# Editing a minibinder against a RelE/ParE family toxin

The target was a bacterial RelE/ParE family toxin from a type II toxin-antitoxin system.

Target sequence: MVQVHISRPAEADLEHIFAVSLERWGEDGRARYLALVKAAFHAIASDPKGPTTRDRSALLAGTRSLHLRHVPGDHRVRDPVHVIFYRAGRASVEIVRVLHERMDPGDHLPRPSSRRRARRR

Starting binder: MSERLRRAVANFLGKDYTVVYNPERGLALVSDSDNDFLLFRDEDIVVIDFVSPEEYEEILKELE

Here is the predicted structure of the unmutated complex.
Amino acid sequence: MVQVHISRPAEADLEHIFAVSLERWGEDGRARYLALVKAAFHAIASDPKGPTTRDRSALLAGTRSLHLRHVPGDHRVRDPVHVIFYRAGRASVEIVRVLHERMDPGDHLPRPSSRRRARRR
Amino acid sequence: MSERLRRAVANFLGKDYTVVYNPERGLALVSDSDNDFLLFRDEDIVVIDFVSPEEYEEILKELE
């Protein structure tokens, strides 16, 4: 398995998600959602390009995503709504953002120079 | 030798975990119902390194 590296923006995303989960569903609901996110990180670390992941290079070069609804196992979360965006490296994966499924990921991913480079080159 | 293990509470992703912590390495060893993992910070990056039950026990012995 590869290491999971959580970027500062992704850490902030998760802190917010779990604060909301605690407020809405109490400690038990937060614990189940956290367990689901850990299971997602484990799945990504085990197979970064696995069949439940999507190529998101059109948004940001080298980026993939995993929707929490596709995480295997009985995590007892009825309707998970978040998507993990990450980049796969040789020995690690970098968690870039964790976004609500209704967000436009183009507005929330790091602003690479890819659009600038593509238009200016 | 100079390493001291201690039980501690580490806040990770808004949840407190009871962990085995080596303060000299800044390394927490976490045993959760679903996973065992190393947890540490490298500058602004949080690192999770998932380990097998066998690796967990080996690391625990080395930290003691």
């Amino acid at each position: 398995m590869v290491q999971v590296h959580i970027s500062r923006p992704a850490e902030a995303d998760l802190e917010h998600i779990f604060a909301v989960s605690l407020e809405r569903w109490g400690e038990d609901g937060r614990a189940r959602y956290l367990a689901l996110v850990k299971a997602a990180f484990h799945a990504i670390a085990s197979d970064p390009k696995g069949p439940t992941t999507r190529d998101r290079s059109a948004l940001l070069a080298g980026t993939r995503s995993l929707h929490l609804r596709h995480v295997p196992g009985d995590h007892r979360v009825r309707d998970p709504v978040h998507v993990i965006f990450y980049r796969a490296g040789r020995a690690s994966v970098e968690i870039v953002r964790v976004l609500h499924e209704r967000m436009d990921p183009g507005d929330h991913l790091p602003r690479p120079s890819s659009r600038r480079r593509a238009r200016r080159r | 030798m100079s390493e001291r293990l201690r039980r501690a509470v580490a806040n990770f992703l808004g949840k407190d975990y009871t962990v085995v912590y080596n303060p000299e390495r800044g390394l927490a060893l976490v045993s959760d119902s679903d996973n065992d993992f190393l947890l540490f910070r490298d500058e602004d990056i949080v690192v999770i390194d998932f380990v097998s039950p066998e690796e967990y026990e080996e690391i625990l012995k080395e930290l003691e």

All structures and binding effects here were computed rather than measured, so experiments might show something different.

## Round 1: F12S

The binder's F12, in its first helix, rested against target I6. The F12S variant was compared with the starting design, and its predicted binding was far worse. No reliable bound arrangement emerged. Serine is small and polar, so it probably could not fill the nonpolar space left by the ring. The starting design remained the current lead.

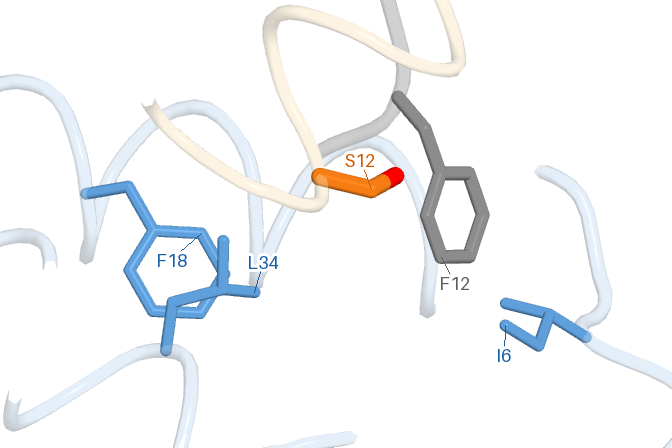
F12S laid onto the earlier design's pose, with the old side chain in gray, the new one in orange, and target I6, F18 and L34 in blue. These views use one predicted model apiece and draw its polar contacts as dashes; some don't hold up in repeat predictions, and the text doesn't count them.

## Round 2: N11L

The binder's N11, also in the first helix, had no consistent contact with the target. N11L brought a predicted gain in affinity and became the current lead.

The binder shifted on the target. Its L11 lay against target E11, L14 and E15, with a backbone hydrogen bond to target R30. Binder F12 also reached target L14, while binder L13 left target L34 and binder F37 left target K38. Leucine probably suited this helical face because it could cover both a target leucine and the hydrocarbon stems of the glutamates.

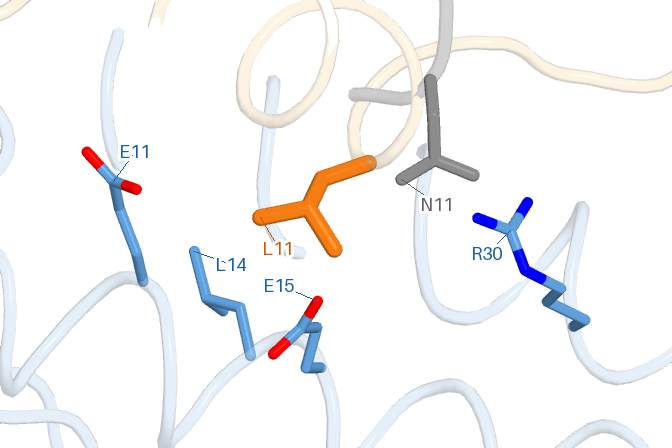
N11L near target E11, L14, E15 and R30, with the old binder laid onto the new pose.

## Round 3: D32P

D32, in a binder loop, formed a salt bridge with target K38. The model estimated that D32P greatly diminished binding, and the edit was dropped. The variant could not be placed on the target with confidence. Proline removed the negative charge and restricted the backbone, and either change could have been responsible.

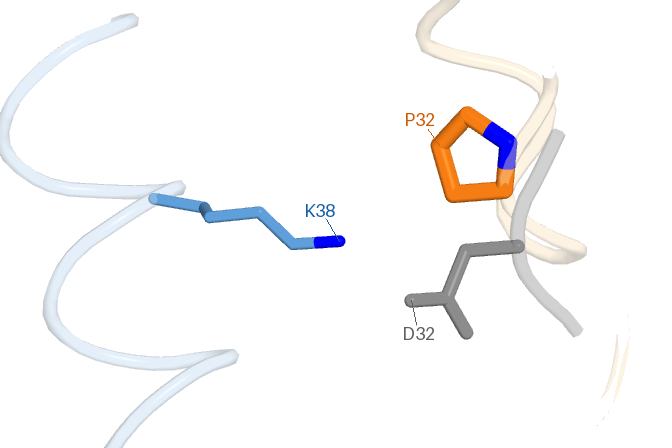
D32P beside target K38.

## Round 4: I45D

I45, in the binder's fourth strand, touched target H5 and I6. The I45D variant showed better predicted binding and became the current lead, with N11L retained.

D45 still touched target I6 but no longer H5, and it sat near the like charge of target E94. Binder L11 also lost its hydrogen bond to target R30. These contacts did not explain the gain.

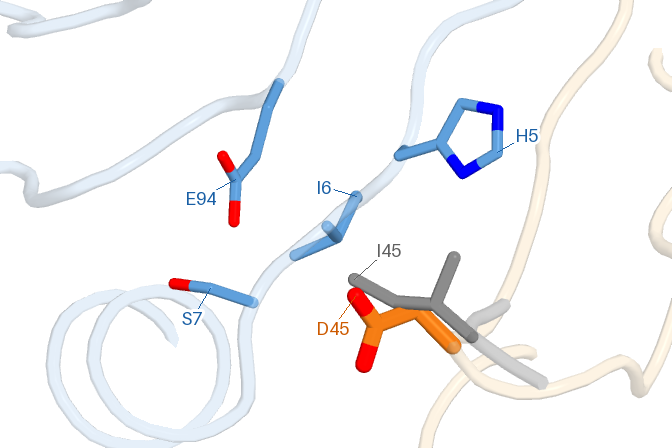
I45D with target H5, I6, S7 and E94.

## Round 5: V46I

The binder's V46, in the same strand, shared a backbone hydrogen bond with target I6. Put simply, V46I was predicted to make the binder stick about as tightly as before, and it was not adopted. The hydrogen bond persisted, as might be expected when one beta-branched, strand-favoring residue replaces another.

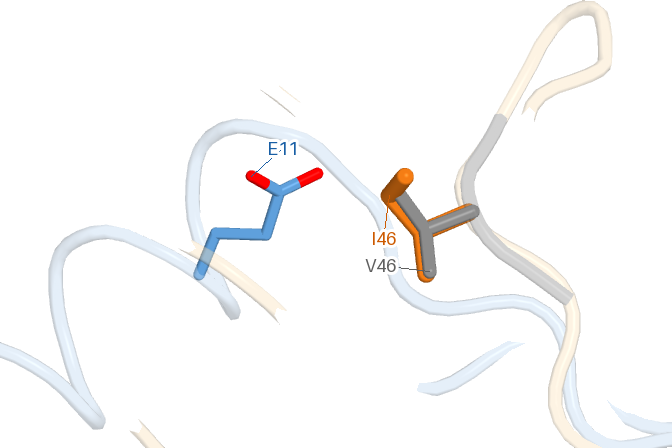
V46I near target E11.

## Round 6: L13Y and D49P

The backbone of binder loop residue L13 was hydrogen-bonded to target R30, and D49, in the binder's fourth strand, touched target Q3. With L13Y and D49P, the modelled binder appeared to bind far less tightly, and neither edit was kept.

No dependable pose was found. Proline lacks a backbone amide hydrogen and may have distorted the strand, or tyrosine may have crowded the loop. Their effects could not be separated.

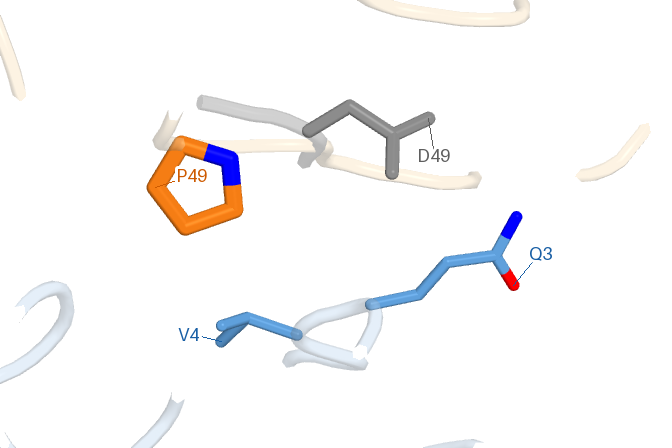
D49P laid onto the earlier design's pose, with target Q3 and V4.

## Round 7: L13K

Binder L13, with its backbone bond to target R30, was next edited alone. Set against the current lead, L13K was predicted to bind far worse and was discarded.

K13 kept the bond, and the backbones of binder A10 and L11 also bonded to target R30, so the contacts offered no clear explanation. One possibility is that a positive charge was poorly tolerated near target R30 and the nonpolar target L34.

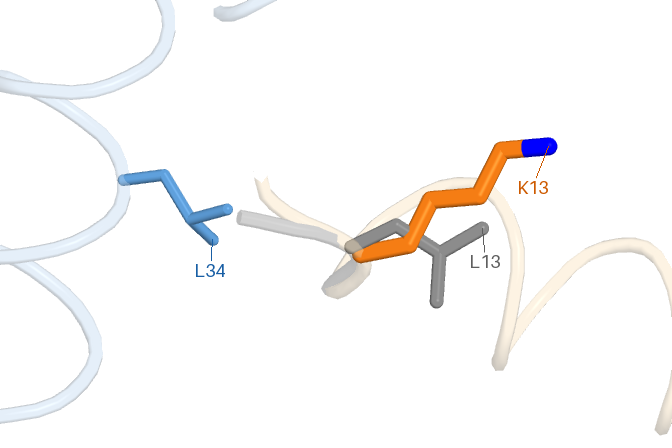
L13K near target L34.

## Round 8: F50L

F50, in the binder's fourth strand, nestled against target M1, F41 and H42. F50L gave a large loss in computed affinity, so phenylalanine stayed.

L50 touched target V4 and H42 but not M1 or F41. Elsewhere, binder F12 gained a backbone hydrogen bond to target K38 but left target L14, and binder D45 left target I6. Leucine probably could not span this patch as the broad aromatic ring had.

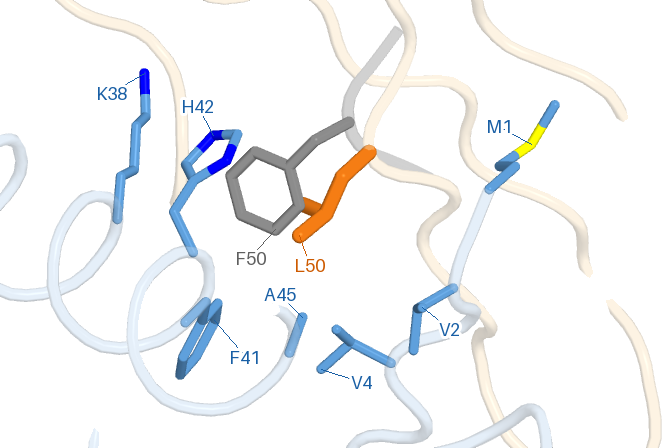
F50L among target M1, V4, F41, H42 and their neighbors.

## Round 9: N35F and V46I

The binder's loop residue N35 had no lasting target contact, while its V46 paired with the backbone of target I6. The model estimated that N35F and V46I together greatly boosted binding. Both joined N11L and I45D in the current lead.

F35 lay across target K38, A39 and H42, and I46 kept the backbone bond while touching target I6 and E11. Binder F12 gained a backbone hydrogen bond to target K38, binder F37 returned to that lysine, and binder R41 formed a salt bridge with target E11. Among the losses was a salt bridge from binder D36 to target K38.

Since V46I alone had changed little, the gain probably came from the new ring covering more of the target helix, although it may have needed I46 alongside it.

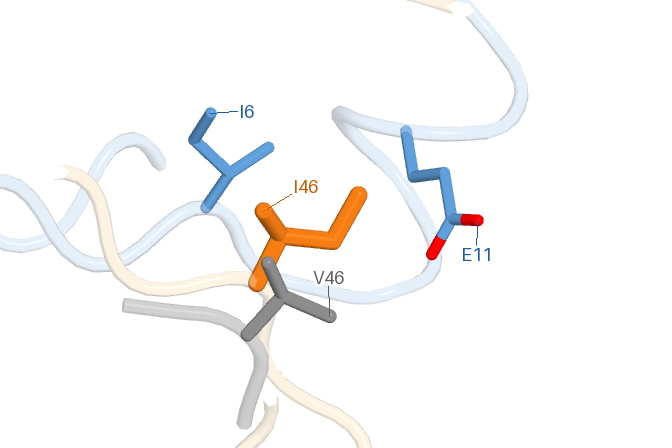
V46I with target I6 and E11.

## Round 10: K15P

K15, in the loop after the binder's first helix, made a salt bridge with target D28 and touched target A31. The K15P variant showed much poorer predicted binding and was set aside.

P15 made no stable contact. Binder R4 gained a salt bridge with target E11, but binder R41 lost its own, and binder F12 and F37 left target L14 and K38, respectively. Losing the charge pair and stiffening the loop may both have contributed.

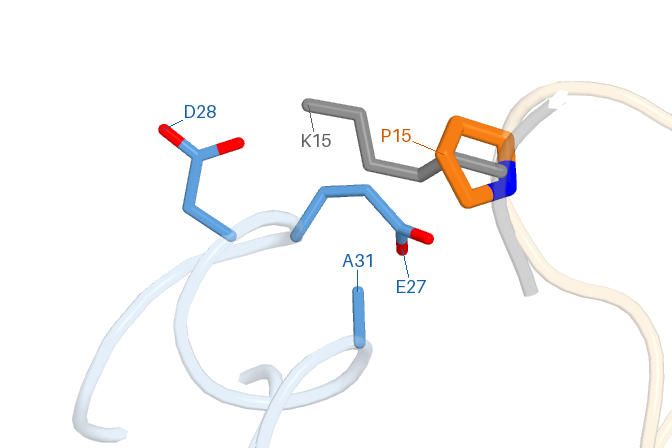
K15P with target E27, D28 and A31.

## Round 11: I48Y

I48, in the binder's fourth strand, paired with the backbone of target V4 and leaned on target I6. With I48Y, the binder appeared in the model to bind less tightly, and the current lead stood.

Y48 kept the backbone bond but touched target K38 instead of I6, while binder F12 and F37 lost their packing against that lysine. The larger ring may have displaced its neighbors.

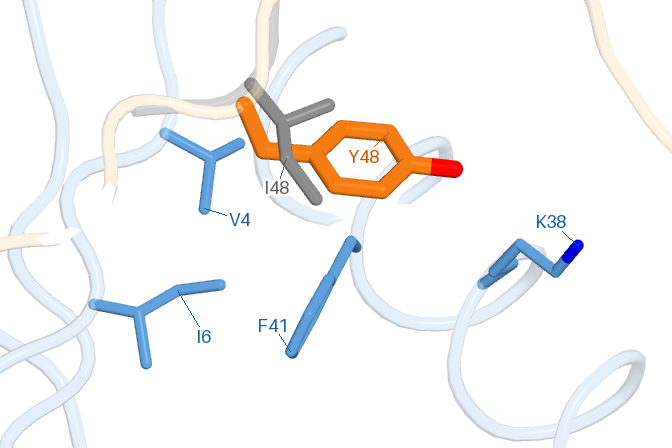
I48Y among target V4, I6, K38 and F41.

## Round 12: R41L

R41, in the binder's third strand, formed a salt bridge with target E11. In short, R41L was predicted to make the binder stick far less tightly, and it was rejected. The model found no convincing placement for the variant. Leucine cannot pair with a carboxylate, which suggested that the charge pair had helped to position the binder.

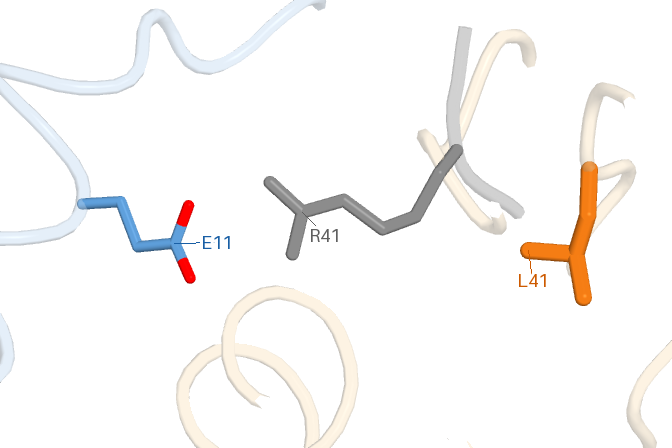
R41L laid onto the earlier design's pose, with target E11.

## Round 13: I59K

I59, in the binder's second helix, made no regular contact with the target. When I59K was compared with the current lead, its predicted binding was about equivalent, and it was not carried forward. K59 found no target partner either, probably because this position lay outside the interface.

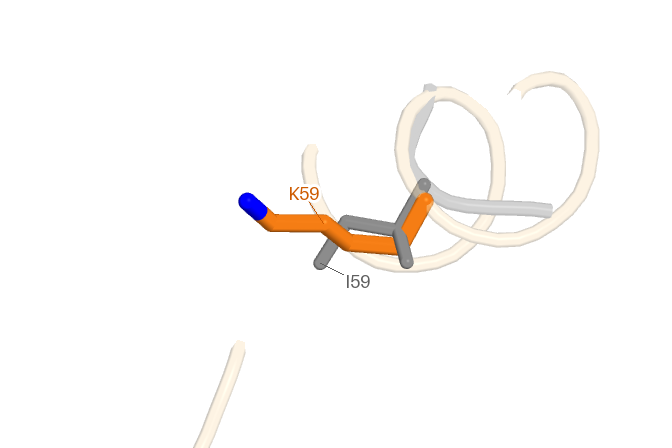
I59K, with no target residue close enough to be drawn.

## Round 14: A10E

A10, in the binder's first helix, had no persistent target contact. A10E produced a large predicted loss in affinity and was dropped.

E10 did not engage the target either, yet binder L11, F12 and F35 lost contact with target F18, I6 and K38, respectively. The effect was probably indirect, with the larger, charged side chain altering how the binder sat.

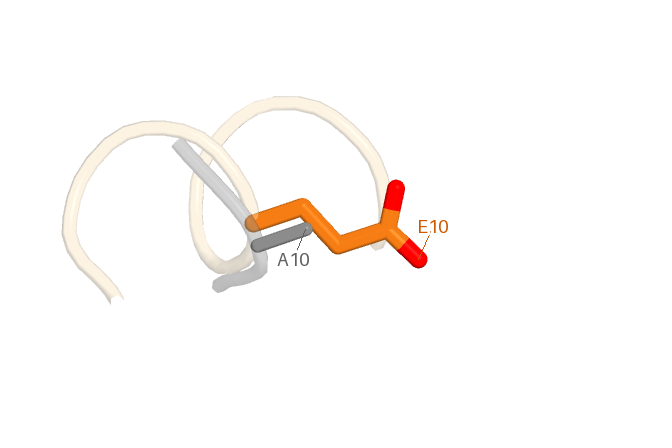
A10E, with no target residue near enough to be shown.

## Round 15: K15P and L63V

Binder K15 engaged target D28 and A31, whereas L63, in the binder's second helix, had no settled target contact. The model estimated that K15P with L63V sharply diminished binding, and neither was retained.

P15 only grazed target E27 and R30, and V63 found no partner. Binder F12 and L13 lost their backbone bonds to target K38 and R30. K15P had fared similarly alone, so it could have accounted for the result.

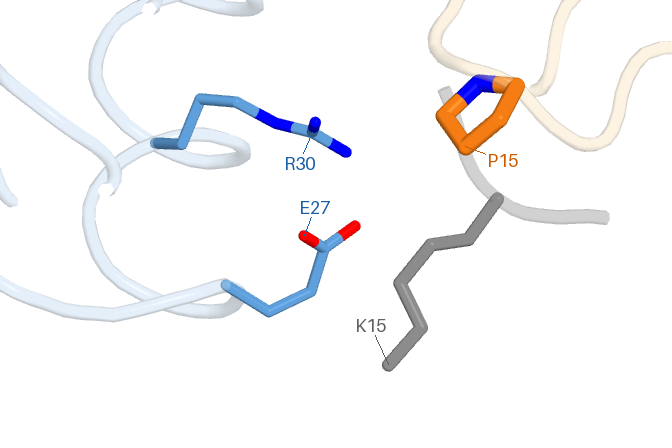
K15P near target E27 and R30, with the old binder laid onto the new pose.

## Round 16: D44G

D44, in the loop before the binder's fourth strand, only brushed target I6, R8 and E11. The D44G variant showed far poorer computed binding, so aspartate stayed.

G44 had no consistent contact, and binder L11 left target F18 while binder F35 left target K38. Such light original contacts hardly explained the loss. Glycine may instead have loosened the loop that positioned the strand.

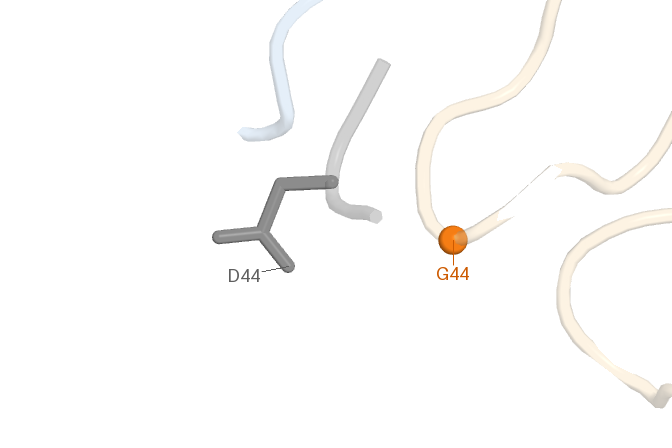
D44G with the old binder laid onto the new pose and no target residue close enough to be drawn.

## Round 17: K15P and N22S

These edits replaced binder K15, the partner of target D28 and A31, and binder N22, a first-strand residue without a stable target contact. Together, K15P and N22S were predicted to make the binder stick far less tightly, and both were discarded.

P15 again just skimmed target E27 and R30, S22 remained unengaged, and the backbone bonds of binder F12 and L13 disappeared. The resemblance to round 15 pointed to proline and revealed little about N22S.

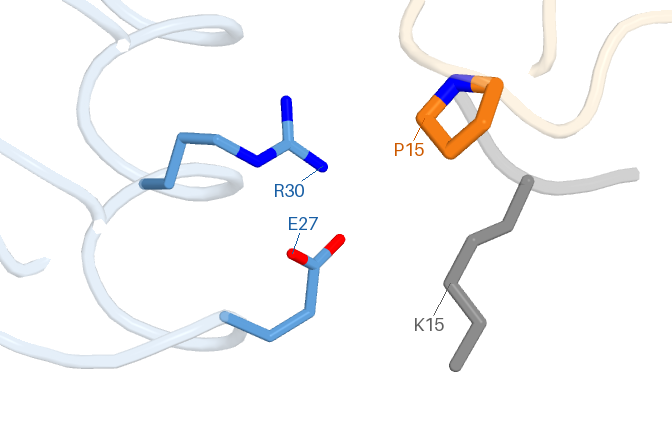
K15P beside target E27 and R30, with the old binder overlaid on the new pose.

## Round 18: I48V

This edit shortened binder I48, which touched target I6 and paired with the backbone of target V4. With I48V, the modelled binder appeared to bind far less tightly, and isoleucine was kept.

V48 preserved those local contacts, but binder F35 left target K38 and A39, and binder F12 lost its backbone bond to target K38. Since the larger tyrosine had also lowered predicted binding, position 48 probably needed a close fit to seat the surrounding rings.

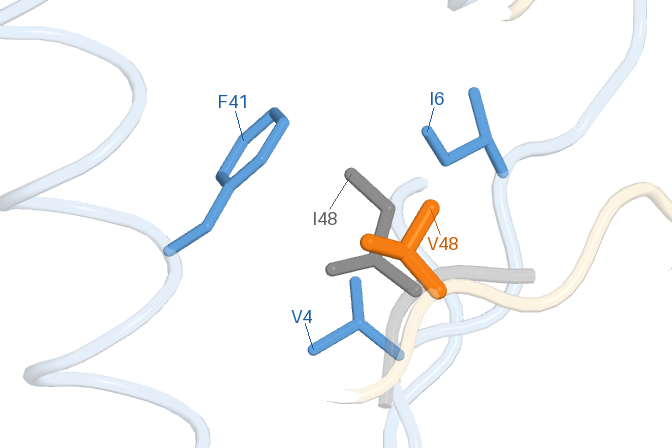
I48V with target V4, I6 and F41.

## Round 19: A10E and D49V

Binder A10 had no regular target partner, and binder D49 touched target Q3. Against the current lead, the variant with A10E and D49V was predicted to bind about equally well, and it was not adopted.

E10 remained unengaged, while V49 touched target M1 and Q3. Binder D45 gained a hydrogen bond to target H5, and binder F50 left target M1. Because A10E alone had caused a large predicted loss, D49V seemed to compensate, perhaps through valine's preference for strands and its added packing. D49V was never tried alone.

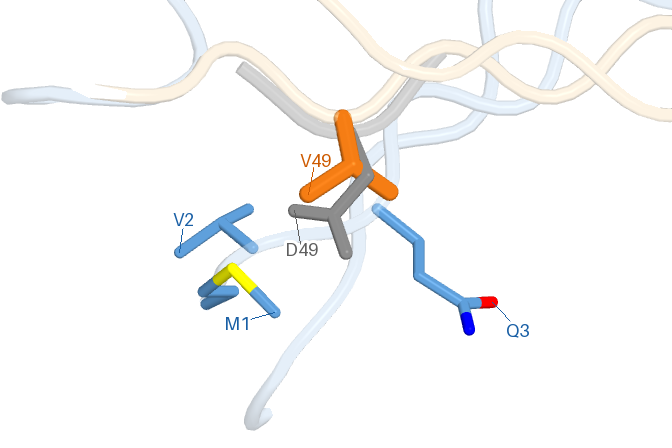
D49V with target M1, V2 and Q3.

## The resulting design

The best design overall came from round 9 and carried N11L, N35F, I45D and V46I. It was predicted to bind far better than the starting design, and its interface was modelled with confidence.

Final binder: MSERLRRAVALFLGKDYTVVYNPERGLALVSDSDFDFLLFRDEDDIVIDFVSPEEYEEILKELE

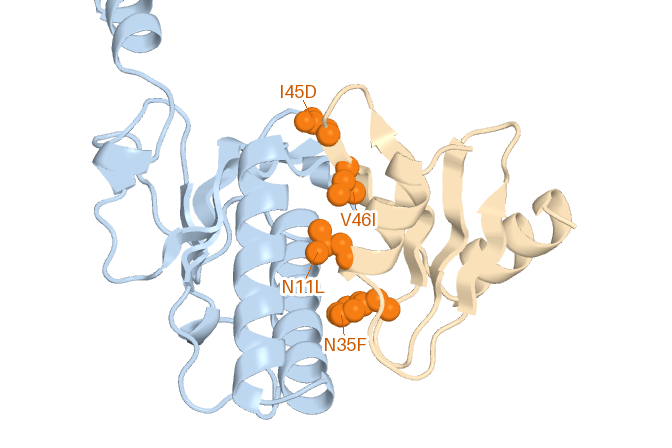
The whole final complex, with the target in pale blue, the binder in pale orange and the side chains that differ from the start as orange spheres.

## What this target wants from a binder

The predictions favored a binder strand paired with the target's first strand, with binder positions 46 and 48 bonded to the backbones of target I6 and V4. Position 46 accepted valine or isoleucine, whereas 48 preferred isoleucine to both valine and tyrosine. Aspartate was favored over isoleucine at 45, for unclear reasons.

They also favored substantial nonpolar side chains against the target's helices: binder L11 on target L14, E15 and F18; binder F12 among target I6, L14, K38 and F41; binder F35, tested only with I46, on target K38, A39 and H42; and binder F50 on target M1, F41 and H42. Complementary charges accompanied this packing, with binder K15, D32 and R41 meeting target D28, K38 and E11, respectively.

The predictions disfavored smaller side chains at binder positions 12 and 50, proline at 15 or 32, leucine at 41 and lysine at 13. They also disfavored glycine at 44 and, unless D49V accompanied it, glutamate at 10, so even positions with little direct contact were not always free to change.